Mutations in a nanobody directed against a pentapeptide repeat protein

The starting design is a nanobody (VHH) modelled against a pentapeptide repeat-containing protein from Eubacteriales, possibly a single domain of the full protein. All structures and binding outcomes described here come from computation, and none has been measured.

Target sequence: MIKKIKIQKPKMPINFKECNDAITEILDNEKLEEVIVKDDKIEGIENLCVTLNSCIFSNVIFEYCDFIKIDMTDVIFENCDLSNINFSYSSLYRVEFINCKLTGCNFNDSTLKSVTFKNYLNLIIVFHFLSLGKLQS

Starting nanobody: QVQLQESGGGLVQAGGSLRLSCAASGSIGRIYRMGWYRQAPGKLRELVAAITYYGFLIYADSVKGRFTISRDNAKNTVYLQMNSLKAEDTAVYYCNAMELEGKSLQNYWGQGTQVTVSS

Structure prediction before any mutation:
């Protein structure tokens, strides 16, 4: 009877700015906010503590990237290649991975809350119970 | 291949100042971002300060108001003025340069210089 865990979906703004140079934005601000990145390749990101807030990545390839301590809130990855990405010590809240390649990803010491993985052949929902209750500590 | 030549560092009393500098050579692309990271024993390397080619500044909260980063683009040289030093600033400081070539980012690191703040 207690089978359903309530999973919140990403909350998205009405308008997104299309971001044509995500690497430079990340280098300048260590943050992307309210943007969509399409049909792009991002290579060599490391040693940055990146924050993603209300972002959509569609058909993006991440190569040789390291996202240790990334902070994501309200993010959708769609048709992205995220193979071998290190997400250690990260915080993910209301994040969806739709038809993404995630082979070899590392989520050690991360907090995942309302994170969904979907497959276009069948809807496959994988609940990661790495959600640490946000307590008053 | 980018090579980084660091100078500065050393032992200083709390409340004192140090100035670090780092020059990059051998780049074939644009060195878009230069900065300093630090690592204390048993901790992950953390950003201290960075400055991009167009002058965007990034500081760790713990150093804001005390440290000032600046850059000479013509010389590909970055400077870190460290004032009001505290014991918790004790760490090995590494110069970092991020070379952007097309859509590919390459990180380069100096050998590190010890900064020790005594009380």
């Amino acid at each position: 009877m207690i089978k359903k865990i309530k999973i919140q979906k990403p909350k998205m703004p009405i308008n997104f700015k299309e971001c044509n140079d995500a690497i430079t934005e990340i280098l300048d601000n260590e943050k992307l906010e309210e943007v969509i990145v399409k049909d792009d390749k991002i290579e060599g990101i490391e040693n940055l503590c990146v924050t993603l807030n209300s972002c959509i990545f569609s058909n993006v390839i991440f190569e040789y990237c390291d996202f240790i301590k990334i902070d994501m809130t309200d993010v959708i990855f769609e048709n992205c290649d995220l193979s071998n990405i290190n997400f250690s010590y990260s915080s993910l809240y209301r994040v969806e991975f739709i038809n993404c390649k995630l082979t070899g990803c590392n989520f050690n010491d991360s907090t995942l809350k309302s994170v969904t993985f979907k497959n276009y052949l069948n809807l496959i929902i994988v609940f990661h119970f790495l959600s640490l209750g946000k307590l008053q500590s | 291949q980018v090579q980084l030549q660091e100078s500065g560092g050393g032992l200083v009393q709390a409340g004192g100042s140090l100035r670090l500098s780092c020059a990059a050579s051998g780049s074939i692309g644009r060195i878009y971002r230069m900065g300093w990271y630090r690592q204390a024993p048993g901790k992950l390397r953390e950003l201290v300060a960075a400055i991009t080619y167009y002058g965007f500044l990034i500081y760790a909260d713990s150093v804001k108001g005390r440290f000032t980063i600046s850059r000479d683009n013509a010389k590909n040289t970055v400077y870190l003025q460290m004032n009001s030093l505290k014991a918790e600033d004790t760490a090995v400081y590494y110069c970092n340069a991020m070379e952007l070539e097309g859509k590919s980012l390459q990180n380069y690191w100096g050998q590190g210089t010890q900064v020790t703040v005594s009380s």

Residues are numbered sequentially along each chain, without an antibody numbering scheme. The nanobody sits across a target helix bearing T24, L27 and D28 and the neighbouring strand and loop from D40 to L48. CDR1 and CDR2 face the helix and the adjacent E30, while CDR3 runs along the strand and loop. Framework residues Y37 and W109 meet target N47. Each mutant is compared with the parent sequence, meaning the best design up to that point.

1. N107Y changes a CDR3 asparagine that rests against target E46. The mutant is predicted to bind far more weakly, and no reliable bound arrangement emerges. A tyrosine ring may be too bulky to lie beside this target loop.

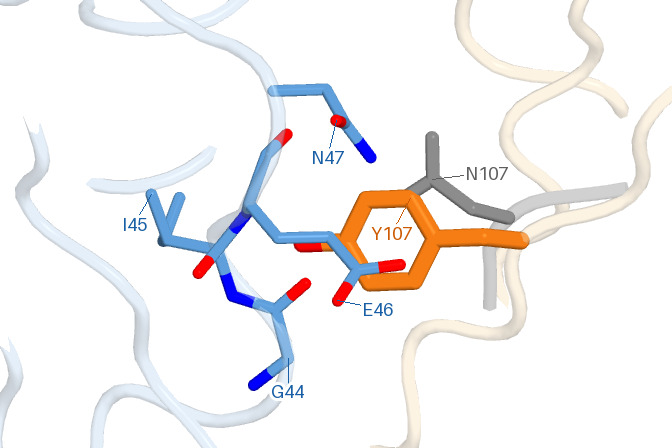
N107Y overlaid on the parent's pose near target G44, I45, E46 and N47, with the old side chain gray, the new one orange and target residues blue, as in all the close-ups. These views use one predicted model apiece and draw its polar contacts as dashes; the text counts only contacts that most of the models share.

2. N107S puts a smaller polar residue at the same position beside target E46. Predicted affinity is again much lower, with the placement of the nanobody uncertain. Bulk alone therefore cannot account for the sensitivity of this position, which may need the particular reach or polarity of the asparagine amide.

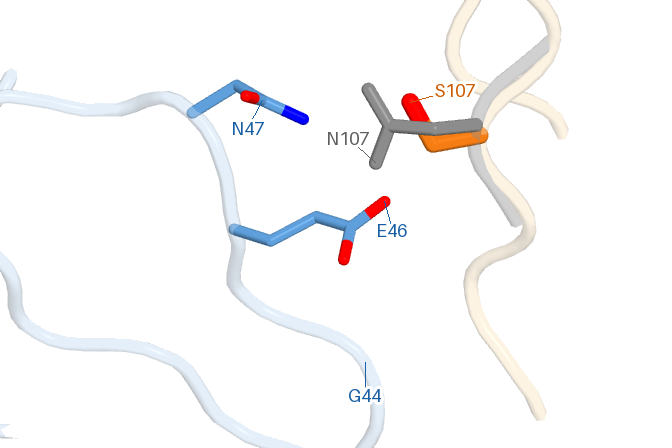
N107S superimposed on the parent's pose, with target G44, E46 and N47.

3. T52V alters a CDR2 threonine that only grazes target L27 and D28. Predicted binding is far weaker, and the complex cannot be modelled with confidence. Such slight contacts do not explain the loss. Valine has nearly the shape of threonine but lacks its hydroxyl, which suggests that a polar group matters next to the acidic D28.

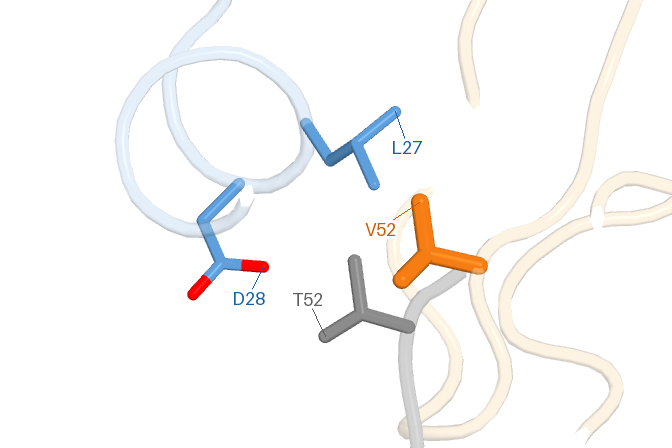
T52V beside target L27 and D28.

4. L105N replaces a CDR3 leucine that lies against target L27 and G44 and forms a backbone-to-backbone hydrogen bond with E43. This mutant is predicted to bind much worse and has no dependable pose. Asparagine could in principle keep the backbone bond, so the likelier cost is a polar amide on a largely nonpolar patch.

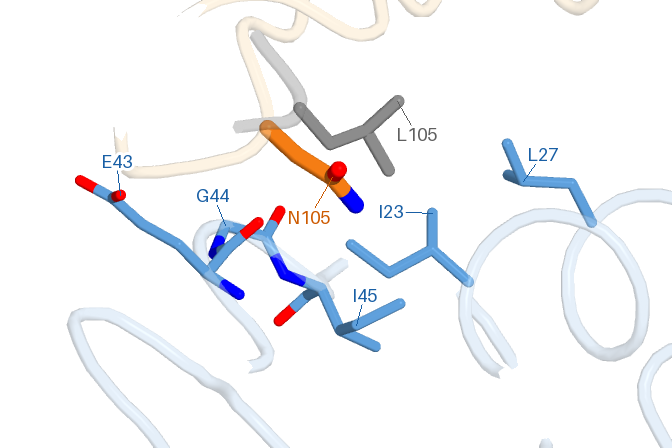
L105N laid over the parent's pose, with target I23, L27, E43, G44 and I45.

5. L100V shortens a CDR3 leucine that makes only glancing contact with target I23 and T24. The mutant is predicted to bind more tightly and becomes the parent sequence. The valine sits against I23, and nanobody L105 now reaches I23 too. The shorter side chain probably lets CDR3 settle more closely around this hydrophobic residue.

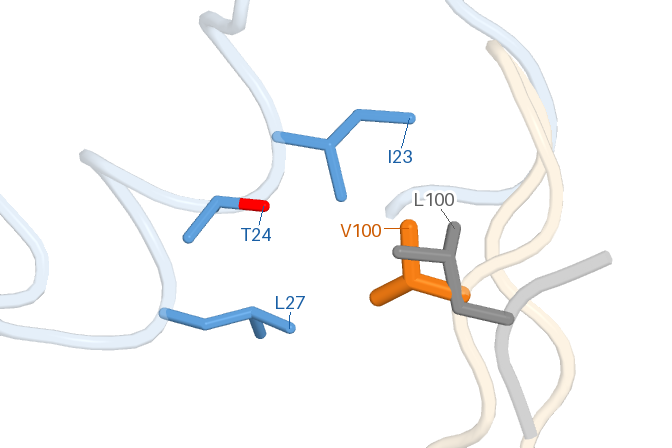
L100V near target I23, T24 and L27.

6. Y32F removes the hydroxyl from a CDR1 tyrosine that lies across target T24, L27 and D28 and hydrogen-bonds to D28. Predicted affinity is far lower, and no convincing complex results. Since the ring is retained, the hydrogen bond to the aspartate is the most likely thing missed.

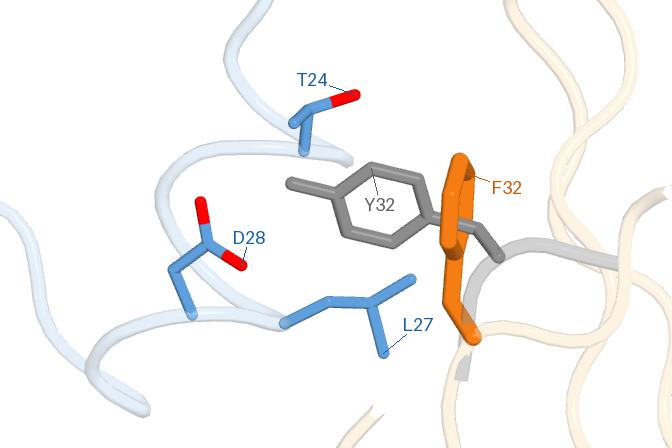
Y32F with target T24, L27 and D28.

7. Y32L exchanges the same tyrosine, with its helix contacts and its bond to target D28, for an aliphatic residue. The mutant is predicted to bind far worse, without a trustworthy pose. Like phenylalanine, leucine cannot donate a side-chain hydrogen bond, so hydrophobic contact alone appears insufficient here.

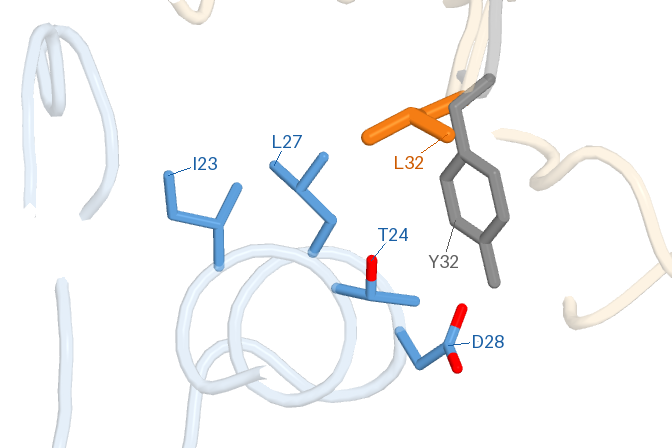
Y32L placed on the parent's pose, alongside target I23, T24, L27 and D28.

8. L105K introduces a charge where the leucine now touches target I23, L27, G44 and I45, its backbone still bonded to E43. Predicted binding is much weaker, and the docking is uncertain. Although the target has acidic residues nearby, this side chain faces a nonpolar patch, where burying a lysine would probably be costly.

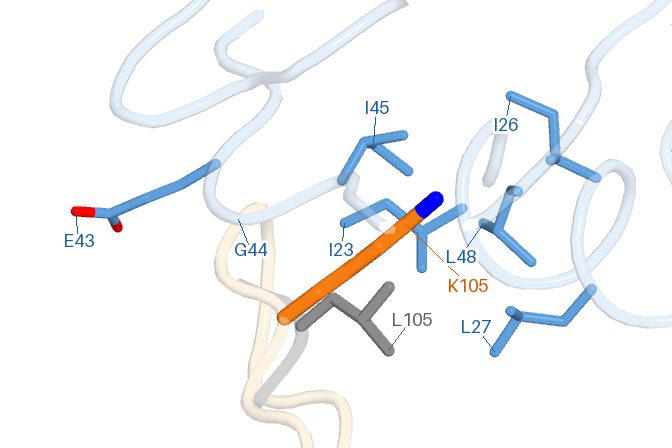
L105K overlaid on the parent's pose among target I23, I26, L27, E43, G44, I45 and L48.

9. L105V substitutes a smaller hydrophobic residue for that leucine, in the same setting of target I23, L27, G44 and I45. Predicted affinity is higher, and the mutation joins L100V in the parent sequence. Valine keeps the contacts with I23 and G44 and the backbone bond to E43, while giving up L27 and I45. Elsewhere, nanobody I58 regains contact with target E30, and nanobody K103 gains contact with K41 but loses a hydrogen bond to the N20 backbone. Valine favors an extended backbone, so it may support the strand-like pairing with E43 while remaining nonpolar.

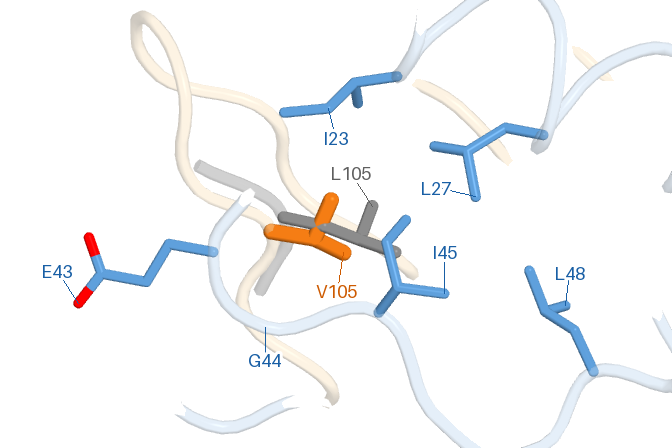
L105V among target I23, L27, E43, G44, I45 and L48.

10. V105F enlarges the valine that touches target I23 and G44 and pairs with the E43 backbone. The mutant is predicted to bind far more weakly, and its position on the target is unresolved. Being hydrophobic is evidently not enough, perhaps because a phenyl ring would push the paired backbones apart.

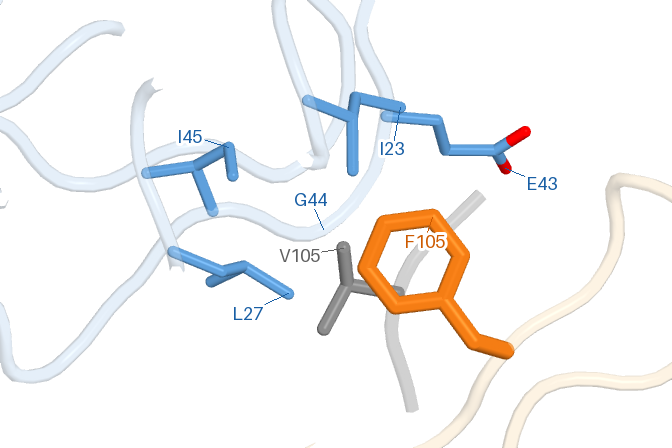
V105F superimposed on the parent's pose, with target I23, L27, E43, G44 and I45.

11. K103R changes a CDR3 lysine that contacts target D40 and K41, forms a salt bridge with D40 and bonds backbone to backbone with E43. Predicted binding is essentially unchanged, so the parent sequence keeps its lysine. Arginine preserves the salt bridge and the backbone bond, and trades the K41 contact for a hydrogen bond to the N20 backbone. Either long, positive side chain seems to serve.

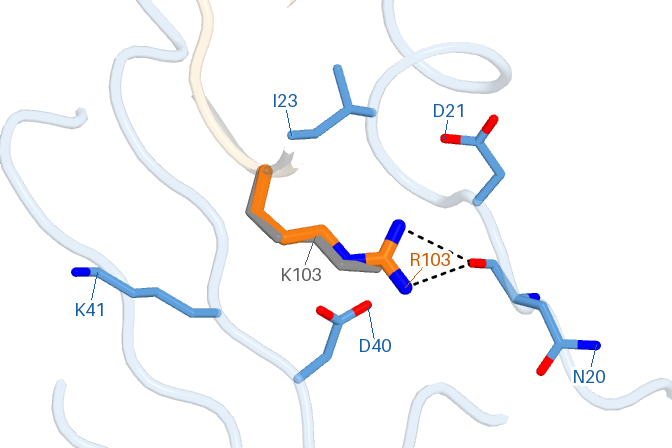
K103R near target N20, D21, I23, D40 and K41.

12. R33S truncates a CDR1 arginine that leans on target L27, hydrogen-bonds to its backbone and forms a salt bridge with E30. Predicted affinity is much lower, and no credible pose is found. Serine is uncharged and probably too short to make any of these interactions.

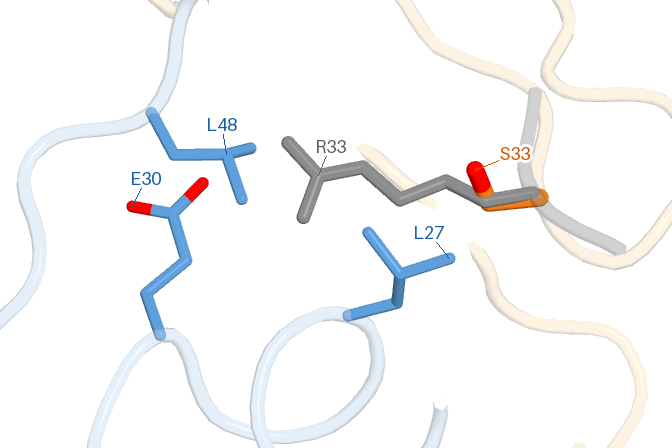
R33S laid over the parent's pose, with target L27, E30 and L48.

13. I58L moves the branch point of a CDR2 side chain that rests on target E30. This mutant is predicted to bind better, and the mutation is carried forward with L100V and L105V. Leucine touches N29 as well as E30, which suggests that branching farther from the backbone fits the end of the helix more closely.

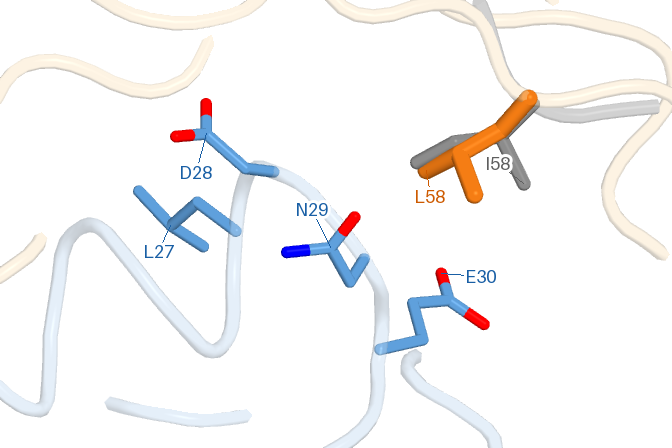
I58L beside target L27, D28, N29 and E30.

14. R33Y puts a large aromatic residue in place of the arginine that engages the target L27 backbone and E30. Predicted binding is far weaker, with no well-defined complex. Tyrosine offers size and a hydrogen-bond donor but, like serine, no positive charge, so both results point to a need for the arginine's charge and reach.

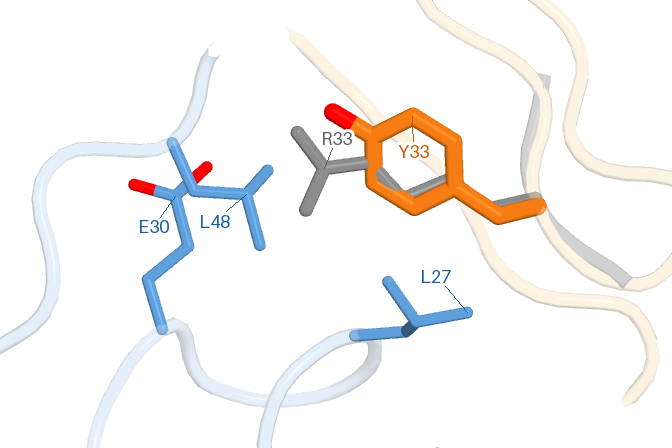
R33Y placed on the parent's pose near target L27, E30 and L48.

15. V105N replaces the valine, which in the current parent sequence touches target I23 and pairs with the E43 backbone. The mutant is predicted to bind much worse and cannot be placed reliably. As with L105N, a compact but polar side chain seems poorly suited to the surface around I23.

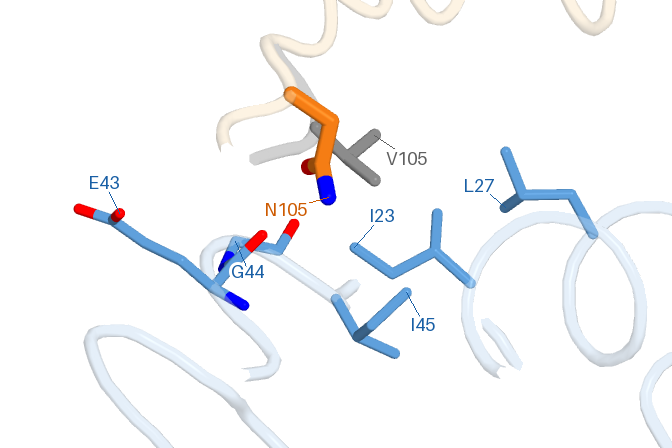
V105N overlaid on the parent's pose, with target I23, L27, E43, G44 and I45.

16. N107A removes the amide from an asparagine that now only brushes target G44, E46 and N47. Predicted affinity is far lower, and the bound arrangement is again in doubt. These light contacts do not account for the loss. Since tyrosine, serine and alanine all fare poorly, the asparagine may help hold CDR3 in shape.

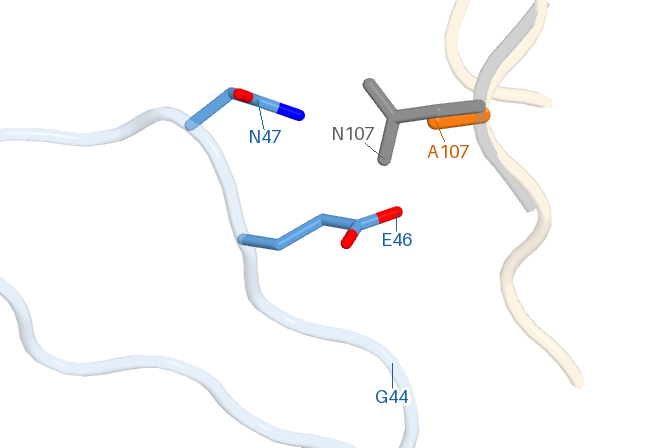
N107A superimposed on the parent's pose near target G44, E46 and N47.

The best design overall is I58L+L100V+L105V. It is predicted to bind far more tightly than the starting nanobody, and its interface is modelled with confidence.

Final nanobody: QVQLQESGGGLVQAGGSLRLSCAASGSIGRIYRMGWYRQAPGKLRELVAAITYYGFLLYADSVKGRFTISRDNAKNTVYLQMNSLKAEDTAVYYCNAMEVEGKSVQNYWGQGTQVTVSS

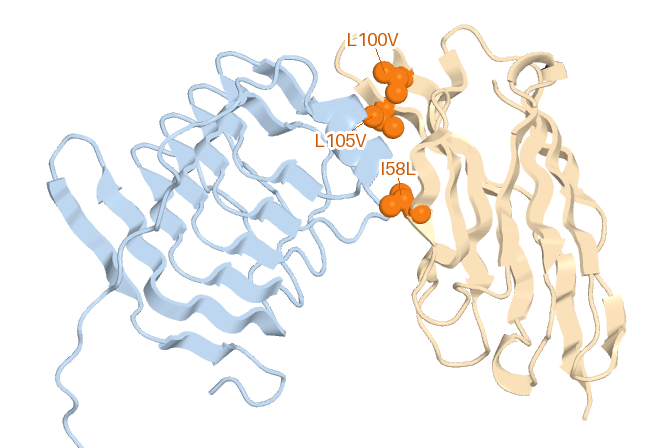
The whole final complex, with the target pale blue, the nanobody pale orange and the side chains of I58L+L100V+L105V as orange spheres.

Against this target, the predictions favor polar partners for the acidic residues around the end of the helix. Nanobody Y32 hydrogen-bonds to target D28, as does T52 in the final model, and nanobody R33 joins the L27 backbone to a salt bridge with E30. Along the target strand, lysine or arginine at nanobody position 103 pairs with D40, and the backbones of positions 103 and 105 bond to E43. Target I23 is best served by compact hydrophobic residues, with valine preferred to leucine at both 100 and 105. Leucine at 58 suits target N29 and E30, and asparagine is favored at 107 despite its slight contact. The changes to avoid are loss of the hydroxyl at 32 or 52, loss of the arginine at 33, replacement of N107, and a polar, charged or aromatic side chain at 105.